Designing a minibinder against a bacterial DUF5615 family PIN-like protein

Target, the DUF5615 family PIN-like protein: MKLLLDQNLSFRFLDQLSARFPGSTQTRTAGLDRASDLQVWEYAKQNDLTVVTKDMDFYEIALARGIPPKIVWLRCGNVSNRYLLALLLKEADTIAAFIEEPESICLELP

Starting binder: DPIPPGPAREIIKVARATPAVLRRRRRESTRLFARHGVRVEPVRADRRRAREVSRRRPGLRGVVVVRVRPV

Predicted starting complex, target first:
Amino acid sequence: MKLLLDQNLSFRFLDQLSARFPGSTQTRTAGLDRASDLQVWEYAKQNDLTVVTKDMDFYEIALARGIPPKIVWLRCGNVSNRYLLALLLKEADTIAAFIEEPESICLELP
Amino acid sequence: DPIPPGPAREIIKVARATPAVLRRRRRESTRLFARHGVRVEPVRADRRRAREVSRRRPGLRGVVVVRVRPV
């Protein structure tokens, strides 16, 4: 189970997520810092990644195009990086179950 | 910043099959979530959300919204 963090999530989260989500990456780390949302979505599809985003646009792409990739949508507004990381770690079991479940398309958190 | 919605961990699914197949898949999904320490809540509260999702994407049929929580 591998995550792709969008540009609005710190790449510094990757080390702290690696125990639960080994092989995860972030748009900047993957060389996608100038990519469109659709290009990021295609990259996730090709590389078996679950997109984690604060942006409603990815949620709408998933509804329009289906899986893969799955989308985790963080509906939390302007919150600290500490809050975001804590949320991801707290919800790691929920995210893992969501990724494994065959029919799931989108997970909205918190 | 507004208070975030409560623990409303919502999962959007597409579930199109016969009633018997849907019941089996629901049992399998429930067991899968339980293995992760996650409980699936009753589906009844999700009908309005499913209609909202279907309205935004008319070609997406069989939309089900489920809520989950840690055990």

All structures and outcomes described here are computed predictions, and none comes from a laboratory measurement.

Step 1. The first mutation is E52R, which reverses a charge in the binder's second helix, where E52 makes no lasting contact with the target. Predicted affinity falls, and the starting binder remains the best design so far. R52 finds no steady partner either, although binder I3 now rests against target Y83, A86 and L87. These contacts do not explain the loss.

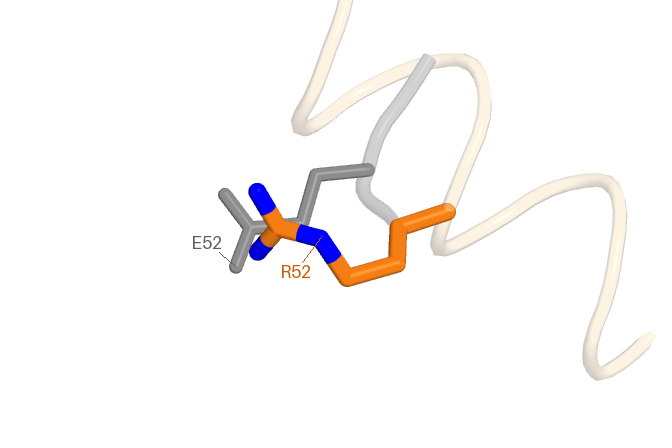
E52R, with the old side chain in gray and the new in orange; target residues, blue in the close-ups, are too distant to appear here. Only one of the repeated predictions is pictured each time, with dashes for its possible hydrogen bonds; a bond that most other predictions lack is treated as absent in the text.

Step 2. K13P alters the binder's first strand, where K13 forms a salt bridge with target E101 and lies against E103 and S104. The mutation is predicted to destabilize the complex greatly, and the variant cannot be placed reliably on the target. Losing the lysine's contacts in this acidic patch may be responsible.

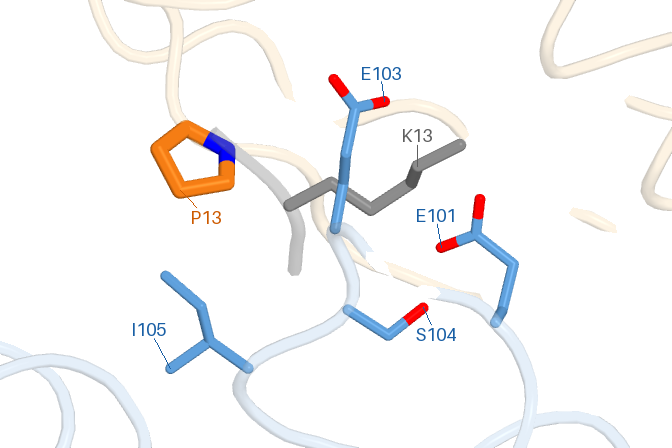
K13P, overlaid on the earlier pose, with target E101, E103, S104 and I105.

Step 3. In the binder's first helix, L32 nestles against target A97, E100 and E101. With L32F, predicted affinity falls sharply. No trustworthy model of the complex emerges. Both residues are hydrophobic, so the likely difficulty is shape: a broad, rigid ring may fit poorly where a branched leucine sits.

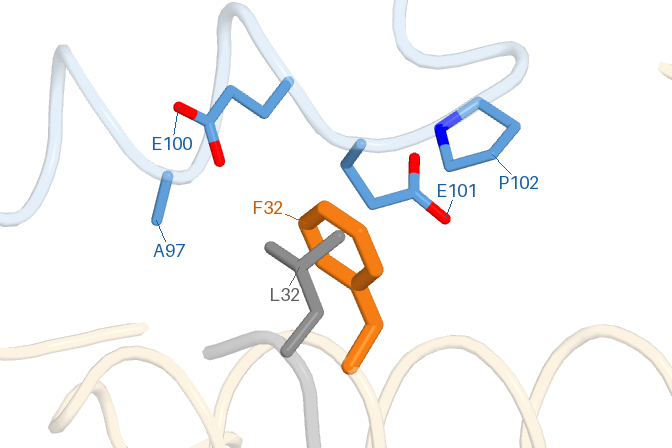
L32F beside target A97, E100, E101 and P102.

Step 4. V53A shortens a side chain in the binder's second helix that touches target L63. Predicted affinity falls. The variant's position on the target is uncertain, but alanine plausibly covers less of this exposed leucine than valine does.

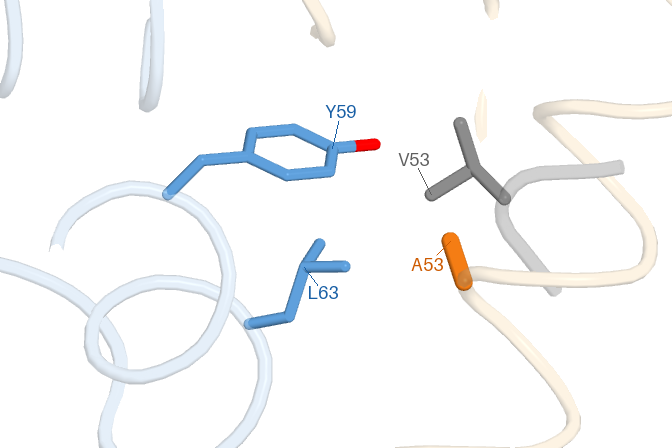
V53A near target Y59 and L63.

Step 5. Binder H36, in the first helix, sits on target A96 and A97 and hydrogen-bonds to E100. H36Y is predicted to destabilize the complex severely, and it yields no dependable binding geometry. Tyrosine can also donate a hydrogen bond, but its hydroxyl lies farther from the backbone, so it probably cannot serve E100 while fitting over the two alanines.

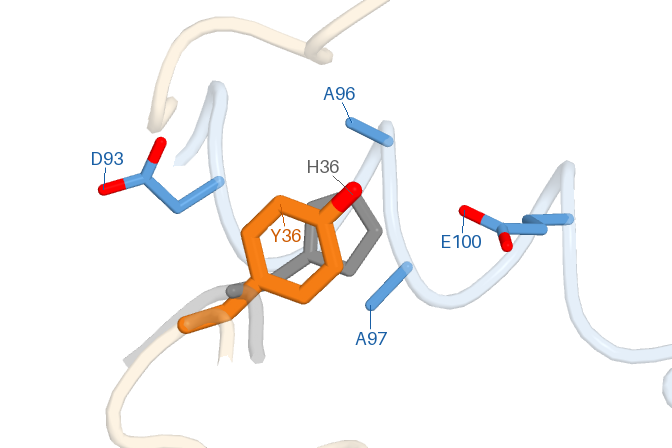
H36Y, overlaid on the earlier pose, with target D93, A96, A97 and E100.

Step 6. F33E changes a residue of the same binder helix that lies against target A97, F98 and E101. Predicted affinity falls steeply, with no well-defined arrangement of the two proteins. The likely cost is twofold: an aromatic ring is taken from a hydrophobic patch, and a negative charge is brought close to target E101.

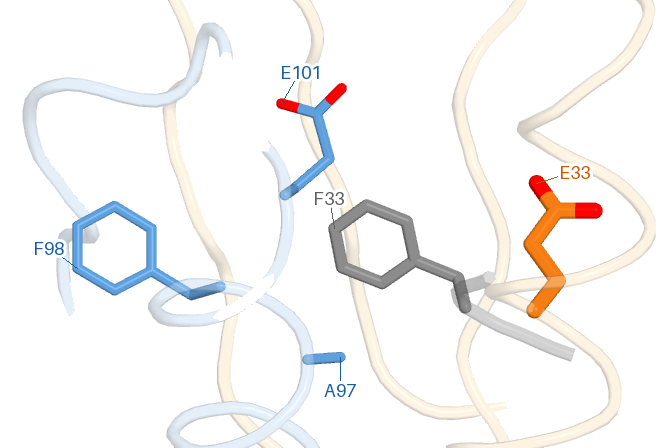
F33E, overlaid on the earlier pose, with target A97, F98 and E101.

Step 7. K13R returns to the binder lysine that pairs with target E101 and touches E103 and S104. A large fall in predicted affinity follows, and the variant has no reliable placement. Since arginine keeps the positive charge, charge alone cannot account for both this result and step 2. The pose may depend on lysine's particular size and flexibility.

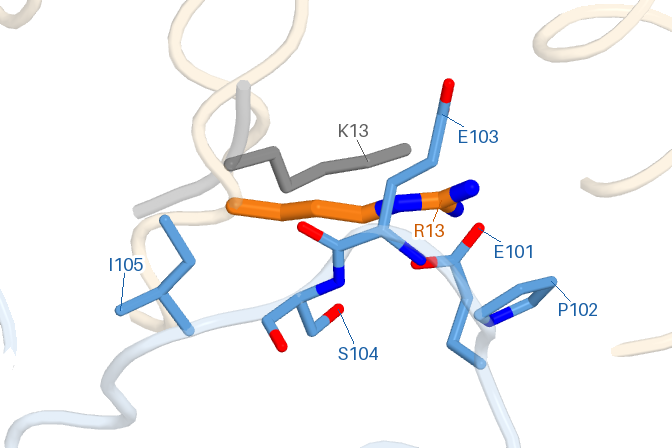
K13R, overlaid on the earlier pose, with the target segment from E101 to I105.

Step 8. R25, in the binder's first helix, forms a salt bridge with target E103. The mutation R25H is predicted to destabilize the complex. H25 still touches E103, but the salt bridge passes to binder R24, and binder K13 now presses against target E101 while binder S29 ceases to. A shorter, mostly neutral histidine probably suits this acidic loop less well, and R24 apparently does not make up the difference.

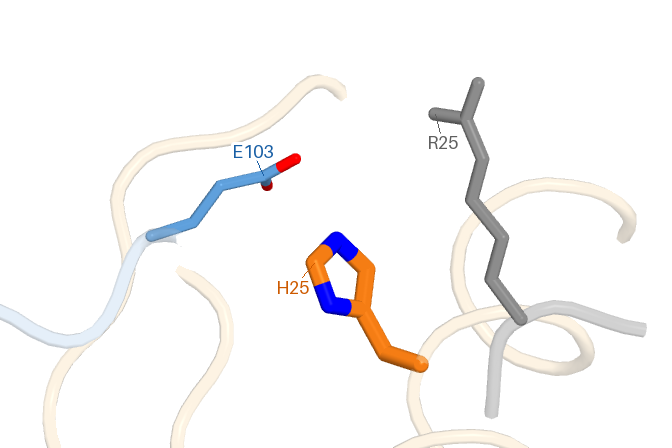
R25H beside target E103, with the old binder overlaid on the new pose.

Step 9. I12K falls in the binder's first strand. I12 rests on target Y59 and C106, and its backbone hydrogen-bonds to I105 and C106, joining binder strand to target strand. Predicted affinity falls a long way, and how the variant would dock is unclear. Lysine could make the same backbone bonds, so the likelier problem is a charge at a hydrophobic site, perhaps with the loss of isoleucine's preference for strands.

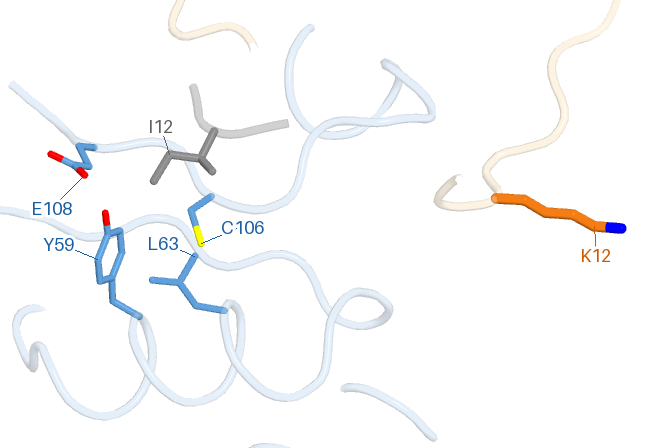
I12K, overlaid on the earlier pose, with target Y59, L63, C106 and E108.

Step 10. Binder A15, in the loop after that strand, only grazes target E103. A15L is predicted to destabilize the complex strongly, leaving no credible docked structure. So light a contact offers little explanation, though leucine may crowd the target loop or disturb the binder's own.

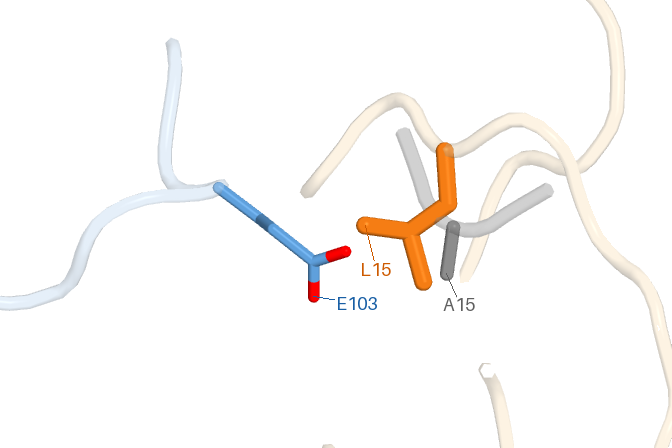
A15L, overlaid on the earlier pose, with target E103.

Step 11. R49S replaces an arginine in the binder's second helix that forms a salt bridge with target E108 while lying near the similarly charged target R75. Predicted affinity falls heavily, and the modelled placement becomes unreliable. Serine is too short and lacks the charge to pair with E108, which suggests that the salt bridge outweighs any repulsion from R75.

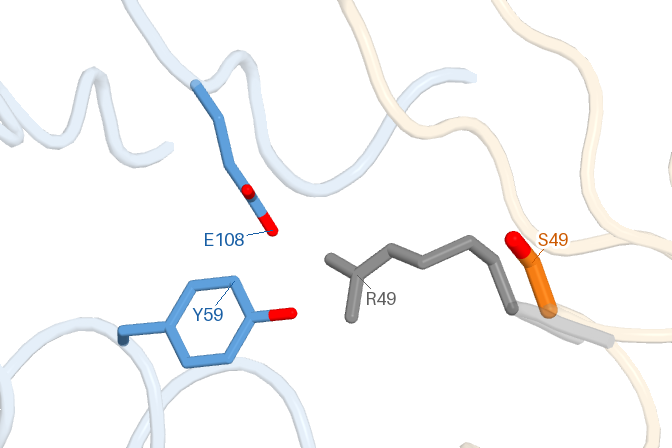
R49S, overlaid on the earlier pose, with target Y59 and E108.

Step 12. H36M tries another substitute for the binder histidine that covers target A96 and A97 and bonds to E100. The fall in predicted affinity is large, and no convincing binding mode is found. Methionine is flexible but cannot donate the hydrogen bond. Together with step 5, this suggests that the site favors a compact ring with a well-placed polar group.

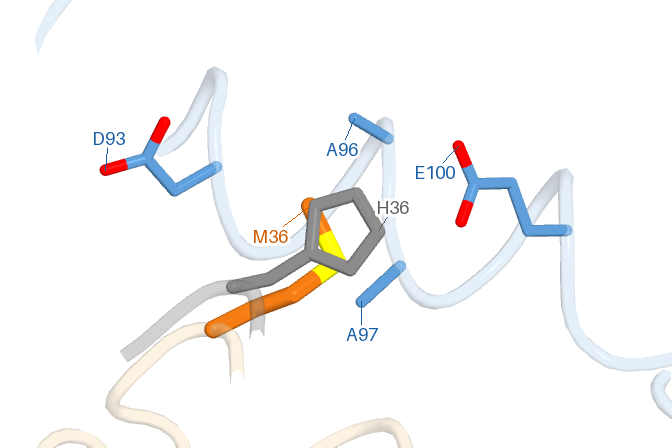
H36M beside target D93, A96, A97 and E100.

Step 13. E10V alters the binder's first strand, where E10 hydrogen-bonds to target E108 through the backbone, bringing two negative side chains close together. Predicted affinity rises sharply, and this variant becomes the best design so far. V10 only brushes target F98, S104, C106 and L107. Binder R9 leaves target K90 and E91, takes over the backbone bond to E108, lies against that residue and comes near R75. The strand thus appears to slide along the target by one residue. The gain probably comes from removing the repulsion and settling into this new pairing, helped by valine's preference for strands.

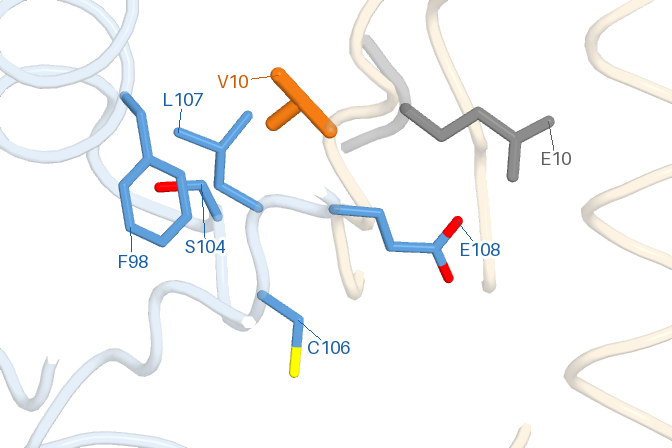
E10V with target F98, S104, C106, L107 and E108.

Step 14. On the E10V design, R9P replaces the binder arginine that now sits near target R75, touches E108 and bonds to its backbone. This is predicted to destabilize the complex greatly, and the variant has no dependable pose. Proline lacks an amide hydrogen and restricts the backbone, so it probably disrupts the strand pairing here, besides removing a positive charge next to E108.

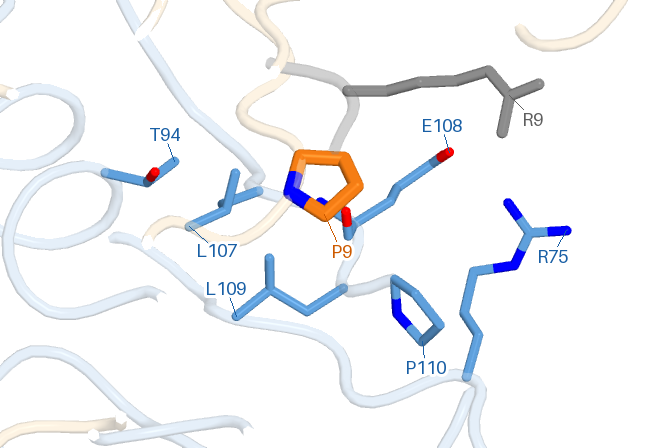
R9P, overlaid on the earlier pose, with target R75, T94 and L107 to P110.

Step 15. K13P is now made on the E10V design, in which binder K13 touches target I105 and has a backbone hydrogen bond to E103, but no salt bridge to E101. The mutation is predicted to stabilize the complex greatly, making E10V/K13P the best design so far. P13 keeps the I105 contact without the backbone bond, and binder R56 gains contacts with target L63 and A64. Binder S29 and R49 lose hydrogen bonds to target E101 and Y59, respectively, and binder L32 leaves target A97. The contrast with step 2 probably reflects the shifted strand: the lysine's salt bridge is already gone, and proline may stiffen the end of the paired segment. The same mutation can have opposite effects in two backgrounds.

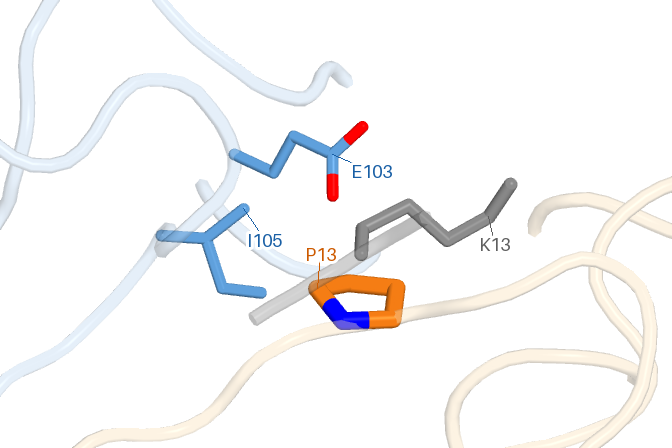
K13P beside target E103 and I105.

Step 16. L32F is repeated on E10V/K13P, where binder L32 touches target E100 and E101. Predicted affinity falls steeply. F32 keeps both contacts and reaches target P102, while binder V10, F33 and R57 gain contacts with target F98, E101 and L63, respectively. However, binder R35 loses its salt bridge to E100, binder H36 leaves A96, and binder I11 leaves E108. The ring probably nudges the helix out of place, consistent with the poor fit inferred in step 3.

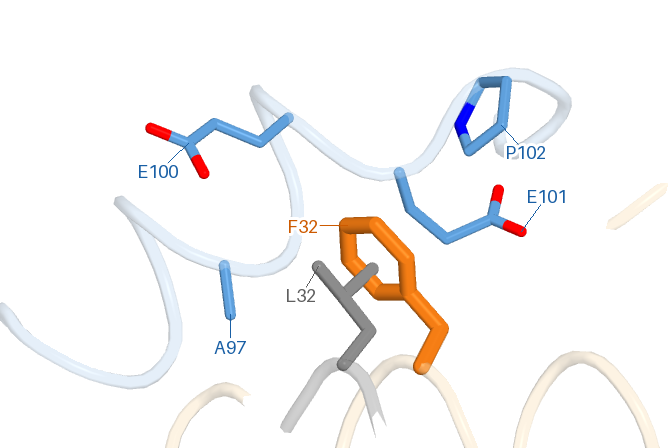
L32F with target A97, E100, E101 and P102.

Step 17. R56Q changes a residue in the binder's second helix that forms a salt bridge with target E60 and lies across L63 and A64. Predicted affinity is essentially unchanged, so the mutation is not carried forward. Q56 keeps the contacts with L63 and A64 but loses the salt bridge, suggesting that covering this patch matters more than pairing with E60.

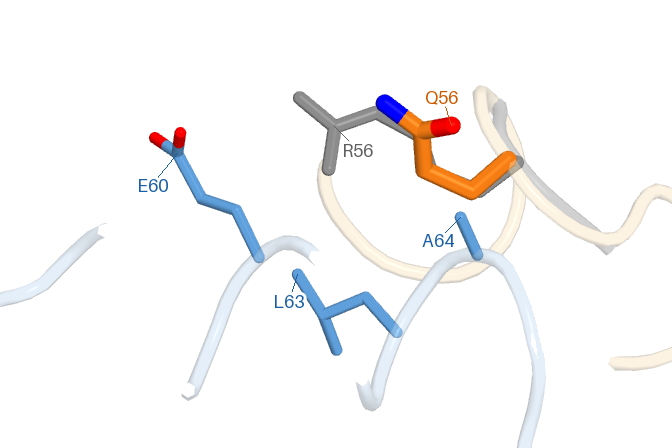
R56Q beside target E60, L63 and A64.

The best design overall is E10V/K13P, with a confidently modelled interface and a predicted affinity far above that of the starting binder.

Final binder: DPIPPGPARVIIPVARATPAVLRRRRRESTRLFARHGVRVEPVRADRRRAREVSRRRPGLRGVVVVRVRPV

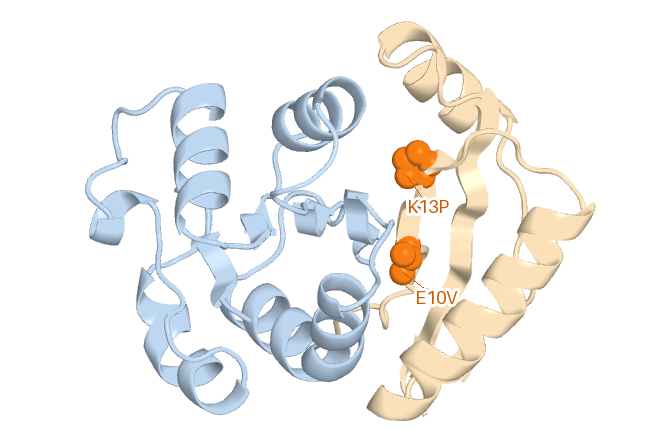
The final complex, with the target in pale blue, the binder in pale orange and the side chains of V10 and P13 as orange spheres.

The predictions favor a binder that pairs a strand with target I105 to E108. In the final design, binder R9 bonds to E108 through both backbone and side chain, and binder I11 bonds to the backbone of I105 and C106. Valine is favored over glutamate at binder position 10, and proline at 13 is favored only alongside that valine. Proline at 9 is best avoided, as are lysine at 12 and leucine at 15, though those two were tested only in the starting design.

Against the target helix bearing A96 to E100, the predictions favor closely fitting binder side chains: leucine rather than phenylalanine at 32, phenylalanine rather than an acid at 33, and histidine rather than tyrosine or methionine at 36. The target's glutamates are met by binder arginines, with R25 at E101 and E103, R35 at E100, and R49 at E108; replacing R25 or R49 in the starting design lowers predicted affinity. Around target L63 and A64, the favored side chains appear to be those large enough to cover the surface, with valine preferred to alanine at 53 in the starting design and either arginine or glutamine acceptable at 56. Added positive charge is no general remedy, since arginine at 52 is disfavored in the starting design even on this acidic target.